# Exploring a minibinder for an Aeromonas fimbrial protein

The target is a fimbrial protein from Aeromonas.

Target sequence: MIDAPCSIAPESVDQTIQMGEIATSLLEKKGSSPLRPFEIHLENCDISTAMSATVTFNGVPSGHRGTSFALNGGGAGGSLALVNKNSGAEIVVGQPTKVADLVNGDRHLKFGAKIVREVEDRSDILPGEFDVSSDFVMTYQ

Starting binder: MSNTLRIRGRAVFDDGDPIVAKEVVADPENGIFVAVDVDGRIYHYDEDDLPKIEAANIESLESDLFAERVAAIFERLEER

Structure prediction before any mutation:
């Protein structure tokens, strides 16, 4: 087994982010919800073995956008987009994405989640509880 | 096991009961409200949803301050 240059902190290994209650009219009129921040905490990084970190968030891509995650349950017409807060760029489902240059010690990788409208002219987003599950993998270079 | 991110929420629309909010902040530039009800649930509303909110007052903020306040609201409620 090859040791990774960082450990993922326990609080980041299996975390749940609550988006709260999002009005369907907000998504219909504004196109997206406000961003909900979250982070992945890397511990005990050793830059002698790698200098950068890449994340892949795997999951079910949305049917129309393809870059965001399909919602399970309610919220038909929307999908869940992940954003790298440092760059402002959307993180594409299943696509390896560089998220940090490493330093020795700890790194807090900053992200956000938001619900986005799948199609520009969709005016009838359906209500209900939704969830998304993403298995993510850290790789290092 | 594997590294997992779970994200949950609820999409809501106008067939629900009005909420009674203990805290409401607004971003009038973008036409968005965030309301915290008496049970601690956090709602994100468009400006046209205002009639669904019963609150004593609404605090209007510039967009950057609004975003900071919303993040703080979530952090406060996650401490439970």
């Amino acid at each position: 087994m090859i040791d990774a240059p960082c450990s993922i902190a326990p609080e980041s290994v299996d975390q749940t982010i609550q988006m709260g209650e999002i009005a369907t009219s907000l998504l219909e009129k504004k196109g997206s919800s406000p961003l909900r921040p979250f982070e992945i905490h890397l511990e005990n990084c050793d830059i002698s073995t790698a200098m950068s970190a890449t994340v892949t968030f795997n999951g079910v891509p949305s049917g129309h956008r393809g870059t965001s995650f399909a919602l399970n349950g309610g919220g038909a017409g929307g999908s869940l987009a992940l954003v790298n807060k440092n760059s402002g760029a959307e993180i594409v489902v299943g696509q390896p994405t560089k998220v940090a240059d490493l330093v020795n010690g700890d790194r807090h990788l900053k992200f956000g989640a938001k619900i986005v409208r799948e199609v520009e002219d969709r005016s009838d987003i359906l209500p209900g509880e939704f969830d998304v599950s993403s298995d993510f993998v850290m790789t290092y270079q | 096991m594997s590294n997992t991110l779970r994200i949950r929420g609820r999409a809501v629309f106008d067939d629900g009961d009005p909420i009674v909010a203990k805290e409401v902040v607004a971003d009038p530039e973008n036409g968005i409200f965030v309301a915290v009800d008496v049970d601690g649930r956090i709602y994100h509303y468009d400006e046209d949803d205002l009639p669904k909110i019963e609150a004593a007052n609404i605090e209007s903020l510039e967009s950057d301050l609004f975003a900071e306040r919303v993040a703080a609201i979530f952090e406060r409620l996650e401490e439970r």

Nothing here was measured: every structure and every effect on binding comes from a computational prediction.

## 1. Arg6 to isoleucine

If I introduce R6I into the binder, does predicted binding go down? No, it holds steady.

Arg6, in the binder's first strand, forms a salt bridge with target Asp14. Isoleucine gives that up but keeps the backbone hydrogen bonds to target Gln15 and Ile17 and still rests against Thr16. Binder Leu5 also loses touch with target Gln15. The salt bridge appears dispensable, perhaps because the backbone pairing survives. The starting design remains the parent, the best design so far.

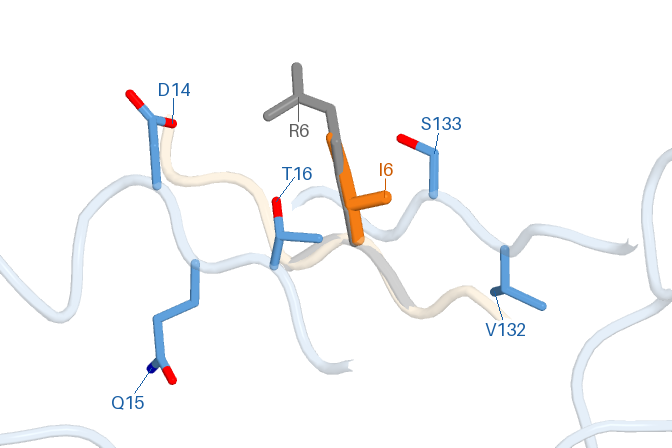
R6I near target Asp14, Gln15 and Thr16, with the old side chain in gray, the new one in orange and target residues in blue. In every panel, a dashed line is a polar contact in that particular model; the text goes by what most predictions agree on, which may be fewer bonds.

## 2. Ile7 to leucine

Is I7L worth making in the binder? Not for binding, where no real difference is expected.

Ile7, also in the first strand, lies against target Met19 and Leu80 and hydrogen-bonds to Val132 through the backbone. Leucine keeps all this and adds side-chain contact with target Ile17 and Val132. Either greasy residue seems to suit this hydrophobic patch, and the parent keeps Ile7.

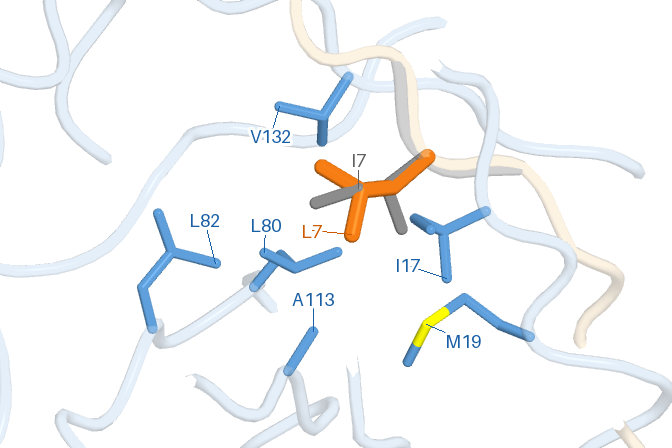
I7L among target Ile17, Met19, Leu80 and Val132.

## 3. His44 to lysine

If H44K were adopted, would it be worth keeping? No, predicted binding declines sharply.

His44, in the binder's fourth strand, pairs its backbone with target Glu21 and Ala23. It makes a further hydrogen bond to the Glu21 backbone and nestles against target Ile22 and Pro34. Lysine holds no lasting contact, and the binder settles in a different position. Binder Arg10 loses target Glu21 and binder Ile32 loses target Leu26, though binder Leu5 picks up target Ile17. A long, charged side chain probably fits this close-packed spot poorly. His44 stays.

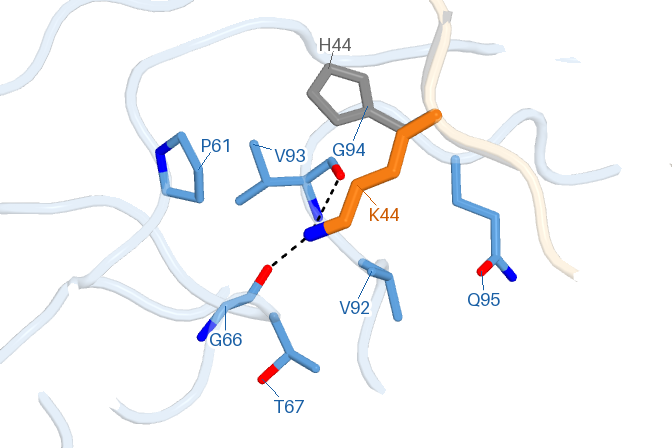
H44K, with the old binder overlaid on the new pose, near target Pro61, Thr67, Val92 and Gln95.

## 4. Phe74 to glutamate

If I put F74E into the binder, does predicted binding go down? Yes, it drops a long way.

From the binder's helix, Phe74 leans on target Met19 and Arg36. Glutamate forms a salt bridge with Arg36 and touches target Gln18, but leaves Met19. Elsewhere, binder His44 loses a hydrogen bond to the target's Glu21 backbone and its contact with Ile22, while binder Ile32 parts from target Leu26. The new charge pair apparently cannot replace the ring's nonpolar surface, so the parent keeps Phe74.

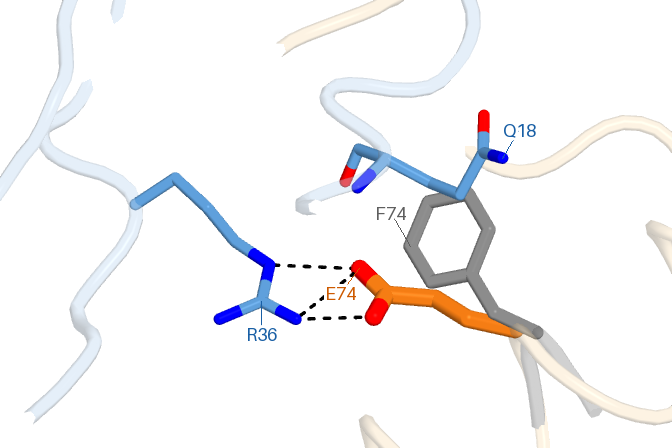
F74E beside target Gln18 and Arg36, with the old binder overlaid on the new pose.

## 5. Ile42 to leucine

How about I42L for the binder: is it worth it? Probably not, as binding is predicted to fall.

In the fourth strand, both isoleucine and leucine make the same backbone hydrogen bond to target Glu21, so the contacts do not explain the decline. One possibility is that isoleucine, which branches close to the backbone, supports the strand's shape better. Ile42 stays.

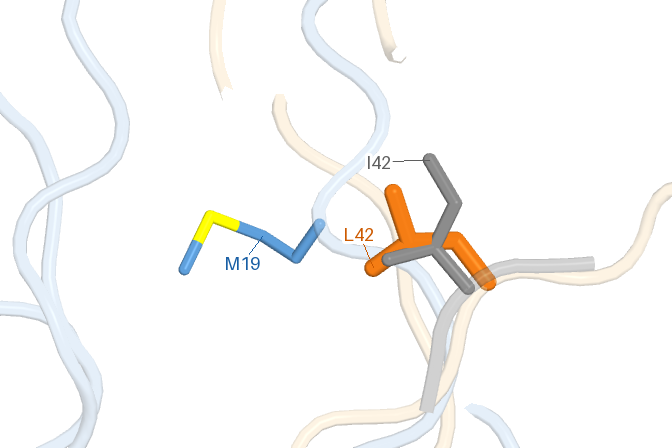
I42L near target Met19.

## 6. Arg41 to glutamine

Would R41Q be worth keeping for binding purposes? No, predicted binding declines with it.

Arg41, in the binder's fourth strand, only grazes target Glu21. Glutamine lies against that residue and hydrogen-bonds to it. The variant therefore fares worse despite a closer interaction, and the contacts give no reason why. The parent is unchanged.

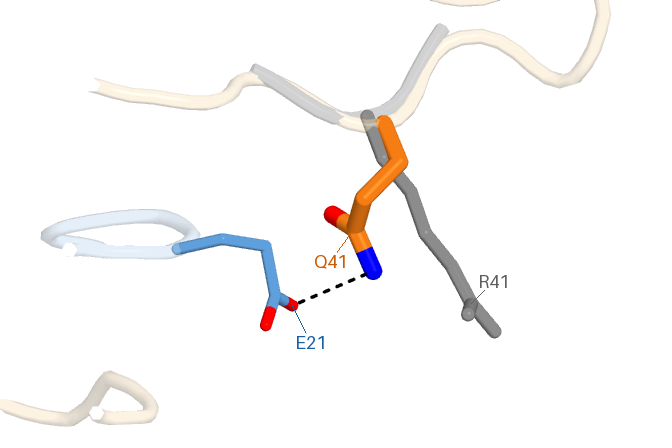
R41Q beside target Glu21.

## 7. Asp14 to proline

If I introduce D14P into the binder, does predicted binding go down? No, it goes up.

Binder Asp14 sits in the loop after the first strand and has no lasting contact with the target. Proline touches target Ser25. Farther away, target Lys30 gains a hydrogen bond from the backbone of binder Gly31 and a salt bridge with binder Glu47. Proline restricts backbone motion, so it may hold the loop in a favorable shape. This variant becomes the parent.

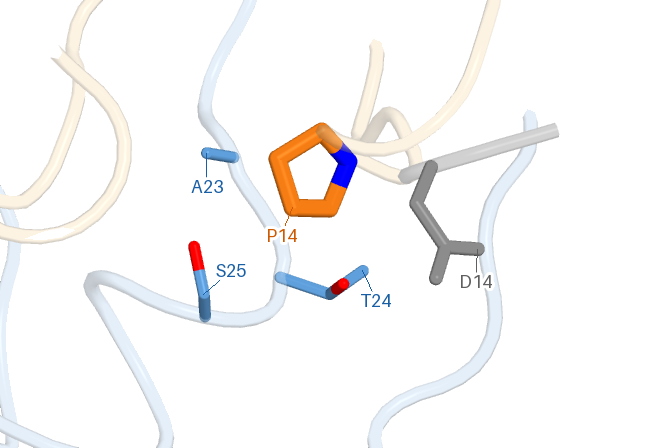
D14P near target Ala23, Thr24 and Ser25.

## 8. His44 to glutamine

Is H44Q a worthwhile change to the binder? Probably, yes: a gain in binding is predicted.

Glutamine preserves histidine's hydrogen bonds to target Glu21 and Ala23 and its fit against Ile22 and Pro34. It also adds a hydrogen bond to the backbone of target Met19. A neutral, flexible amide seems well suited to reaching these backbone groups, where lysine found no hold.

Binder Pro14 loses target Ser25, and binder Phe74 loses a contact with target Gly20, without cancelling the gain. The new parent carries both D14P and H44Q.

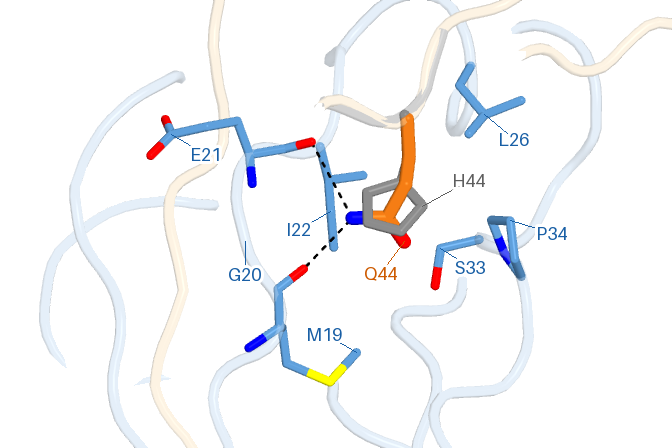
H44Q among target Met19, Glu21, Ile22 and Pro34.

## 9. Phe13 to aspartate

If the binder took on F13D, would it be worth keeping? No, the predicted outcome is far worse.

Phe13, just past the end of the first strand, rests its ring against target Thr24 and Pro127. With aspartate, the binder cannot be placed reliably on the target, so the variant's contacts are uncertain. A small, charged side chain plausibly removes a nonpolar anchor. Phe13 is retained.

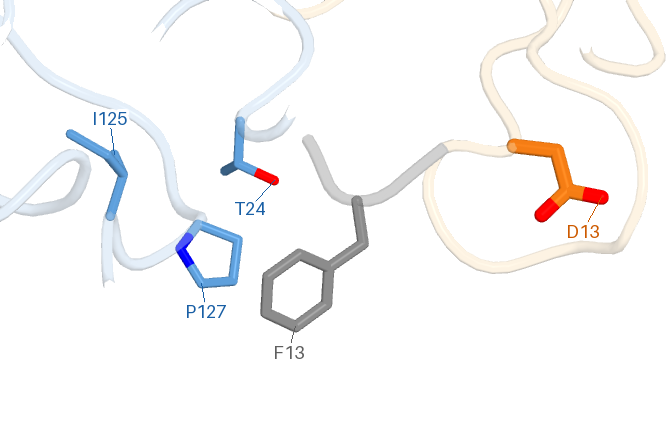
F13D, with the variant overlaid on the earlier design's pose, near target Thr24, Ile125 and Pro127.

## 10. Ile7 to phenylalanine

If I try I7F in the binder, does predicted binding drop? No, it stays about level.

In the current parent, Ile7 touches target Ile17, Met19 and Leu80. Phenylalanine keeps these and the backbone bond to target Val132, and spreads against Phe38, Leu82, Ala113 and Val132. Meanwhile, binder Leu5 loses target Leu82, and binder Arg8 loses target Asp131. The gains and losses may cancel. As with leucine, wider contact brings no predicted benefit, and Ile7 stays.

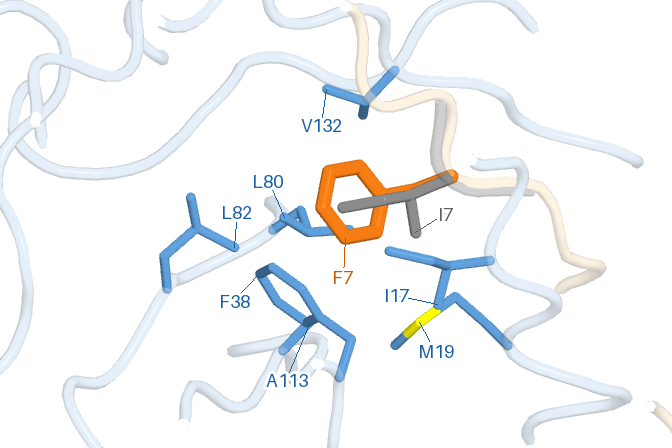
I7F among target Ile17, Met19, Phe38, Leu80, Leu82, Ala113 and Val132.

## 11. Glu78 to glycine

What about E78G: is it worth it? Not for binding, which is expected to stay much the same.

Glu78, near the binder's C-terminus, forms a salt bridge with target Arg36. Glycine has no side chain and only brushes that arginine. A charge pair at a chain end may contribute little because it is mobile and competes with water. The parent keeps Glu78.

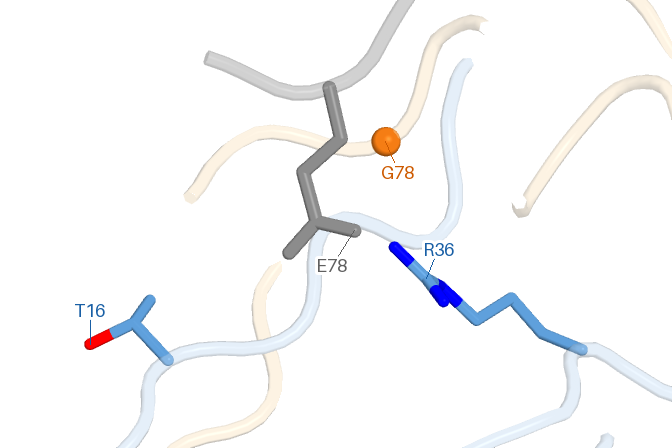
E78G near target Thr16 and Arg36.

## 12. Tyr45 to lysine

If Y45K were adopted, would it earn its place in the binder? No, predicted binding falls steeply.

Tyr45, in the fourth strand, lies against target Ala23, and so does lysine. The differences appear elsewhere. Binder Gln44 loses a hydrogen bond to the target's Glu21 backbone and its contact with Ile22, and binder Leu5 leaves target Phe136. Binder Pro14 and Asp46 now reach target Ser25, and Asp46 also presses against target Lys30, but these gains do not compensate. The aromatic ring may help seat the strand so that Gln44 can engage. Tyr45 stays.

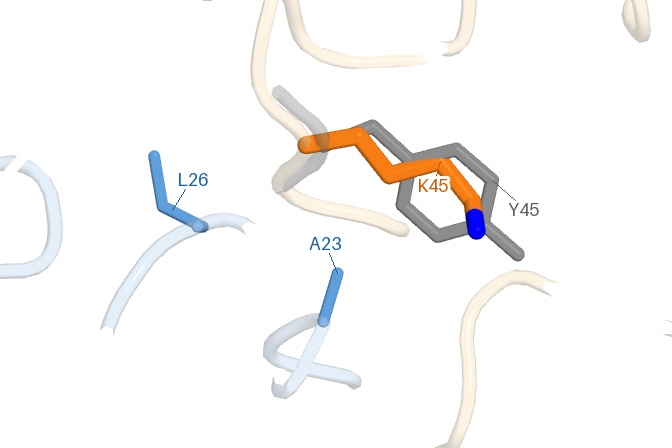
Y45K near target Ala23 and Leu26.

## 13. Leu5 to phenylalanine

If I introduce L5F into the binder, does predicted binding go down? Yes, by a large margin.

Leu5, in the first strand, fits among target Gln15, Phe38, Phe57, Leu82 and Phe136, with a backbone hydrogen bond to Ser134. Phenylalanine retains only Phe136. Binder Asn3 and Thr4 lose hydrogen bonds to target Phe136 and Asp135, respectively, and binder Arg8 parts from target Asp131. The ring is probably too bulky for this mostly hydrophobic pocket and pries the strand loose. The parent keeps Leu5.

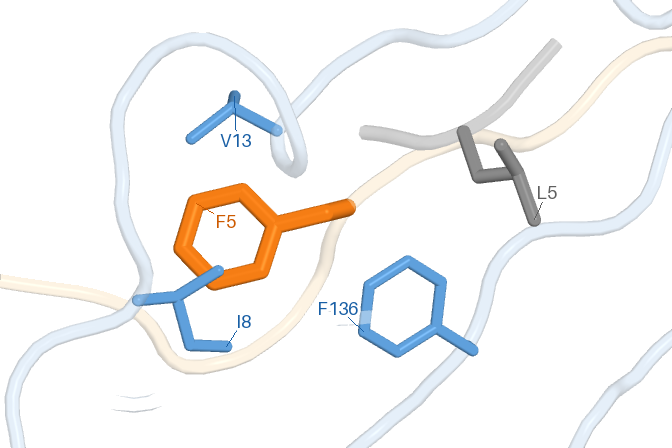
L5F near target Ile8, Val13 and Phe136, with the old binder overlaid on the new pose.

## 14. Phe13 to arginine

Is F13R worth making in the binder? Probably not, since a large loss of binding is predicted.

Where phenylalanine rests on target Thr24 and Pro127, arginine only skims Thr24. Both a short negative side chain and a long positive one have now fared much worse here, which suggests that the site favors the nonpolar ring over either charge. Phe13 stays.

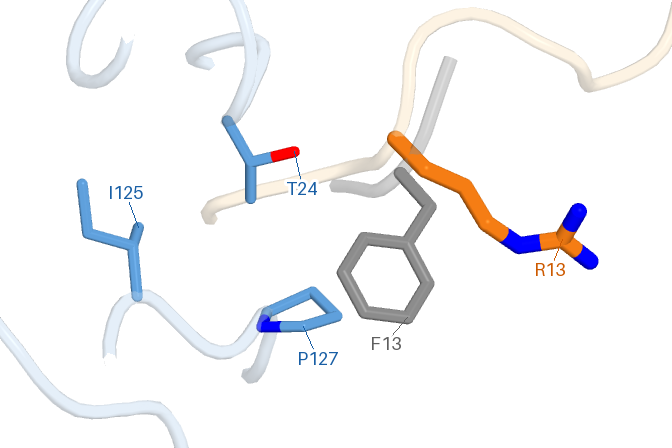
F13R near target Thr24, Ile125 and Pro127.

## 15. Thr4 to histidine

Would T4H be worth keeping for binding purposes? Not especially, as predicted binding barely moves.

Thr4, at the start of the first strand, pairs its backbone with target Val13 and Gln15 and hydrogen-bonds to Asp135. Histidine does the same, although binder Leu5 loses contact with target Leu82. Either polar side chain seems able to serve here, and the parent keeps Thr4.

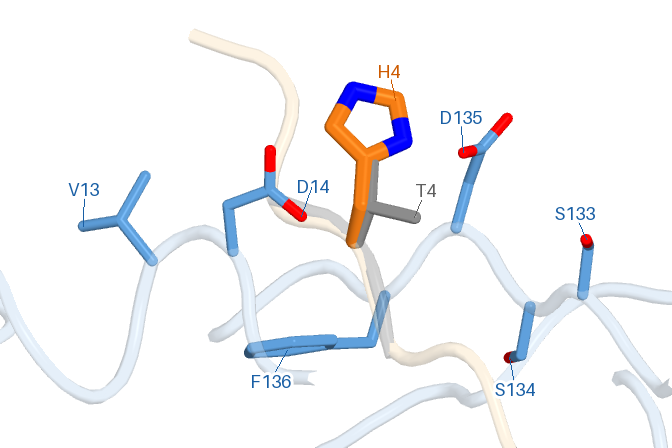
T4H among target Val13, Asp14, Ser134 and Asp135.

## 16. Arg41 to leucine

If I put R41L into the binder, does predicted binding go down? No, it holds about steady.

Arginine's glancing contact with target Glu21 disappears, and leucine makes no lasting contact of its own. The positive charge thus appears unnecessary, and its removal alone is unlikely to explain the decline with glutamine. Arg41 stays.

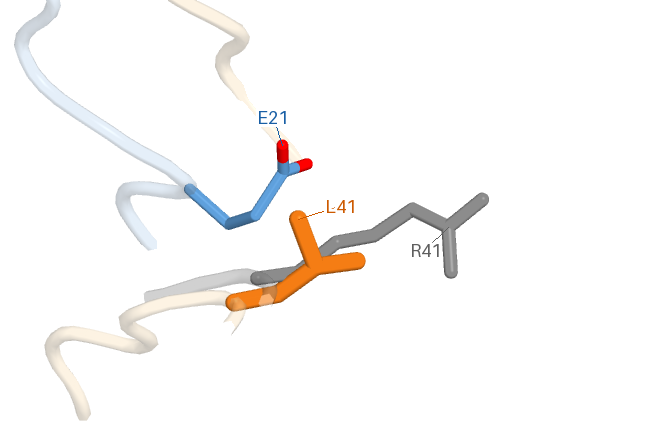
R41L near target Glu21.

## What the predictions favor

The best design overall carries D14P and H44Q. It is predicted to bind far better than the starting design, and its interface is modelled with confidence.

Final binder: MSNTLRIRGRAVFPDGDPIVAKEVVADPENGIFVAVDVDGRIYQYDEDDLPKIEAANIESLESDLFAERVAAIFERLEER

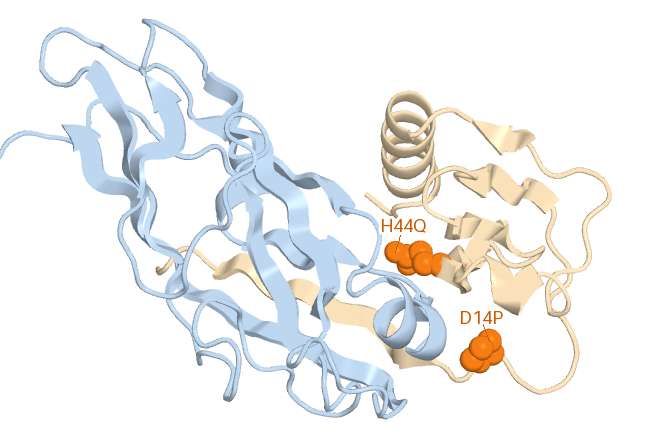
The whole final complex, with the target in pale blue, the binder in pale orange and the side chains that differ from the start as orange spheres.

The modelled interface rests on backbone pairing. The binder's first strand runs between target segments Val13 to Thr24 and Gly128 to Phe136, while its fourth strand pairs with target Glu21 and Ala23. Acidic binder residues 46 to 48 face target Lys29 and Lys30, though they were not varied.

On the binder, the predictions favor leucine in the pocket at position 5 and a hydrophobic residue at 7, where size matters less. They favor aromatic rings at 13, 45 and 74, proline in the loop at 14, isoleucine at 42, and glutamine at 44 to hydrogen-bond with the target's backbone. Positions 4, 6 and 78 tolerate the changes tried, and the salt bridges from 6 and 78 appear optional.

The predictions argue against a bulky ring at 5, lysine at 44, leucine at 42, glutamine at 41, and trading the aromatic side chains at 13, 45 or 74 for charged ones. They favor an added contact mainly when the strand pairing and nonpolar anchors stay intact, and even then it need not help.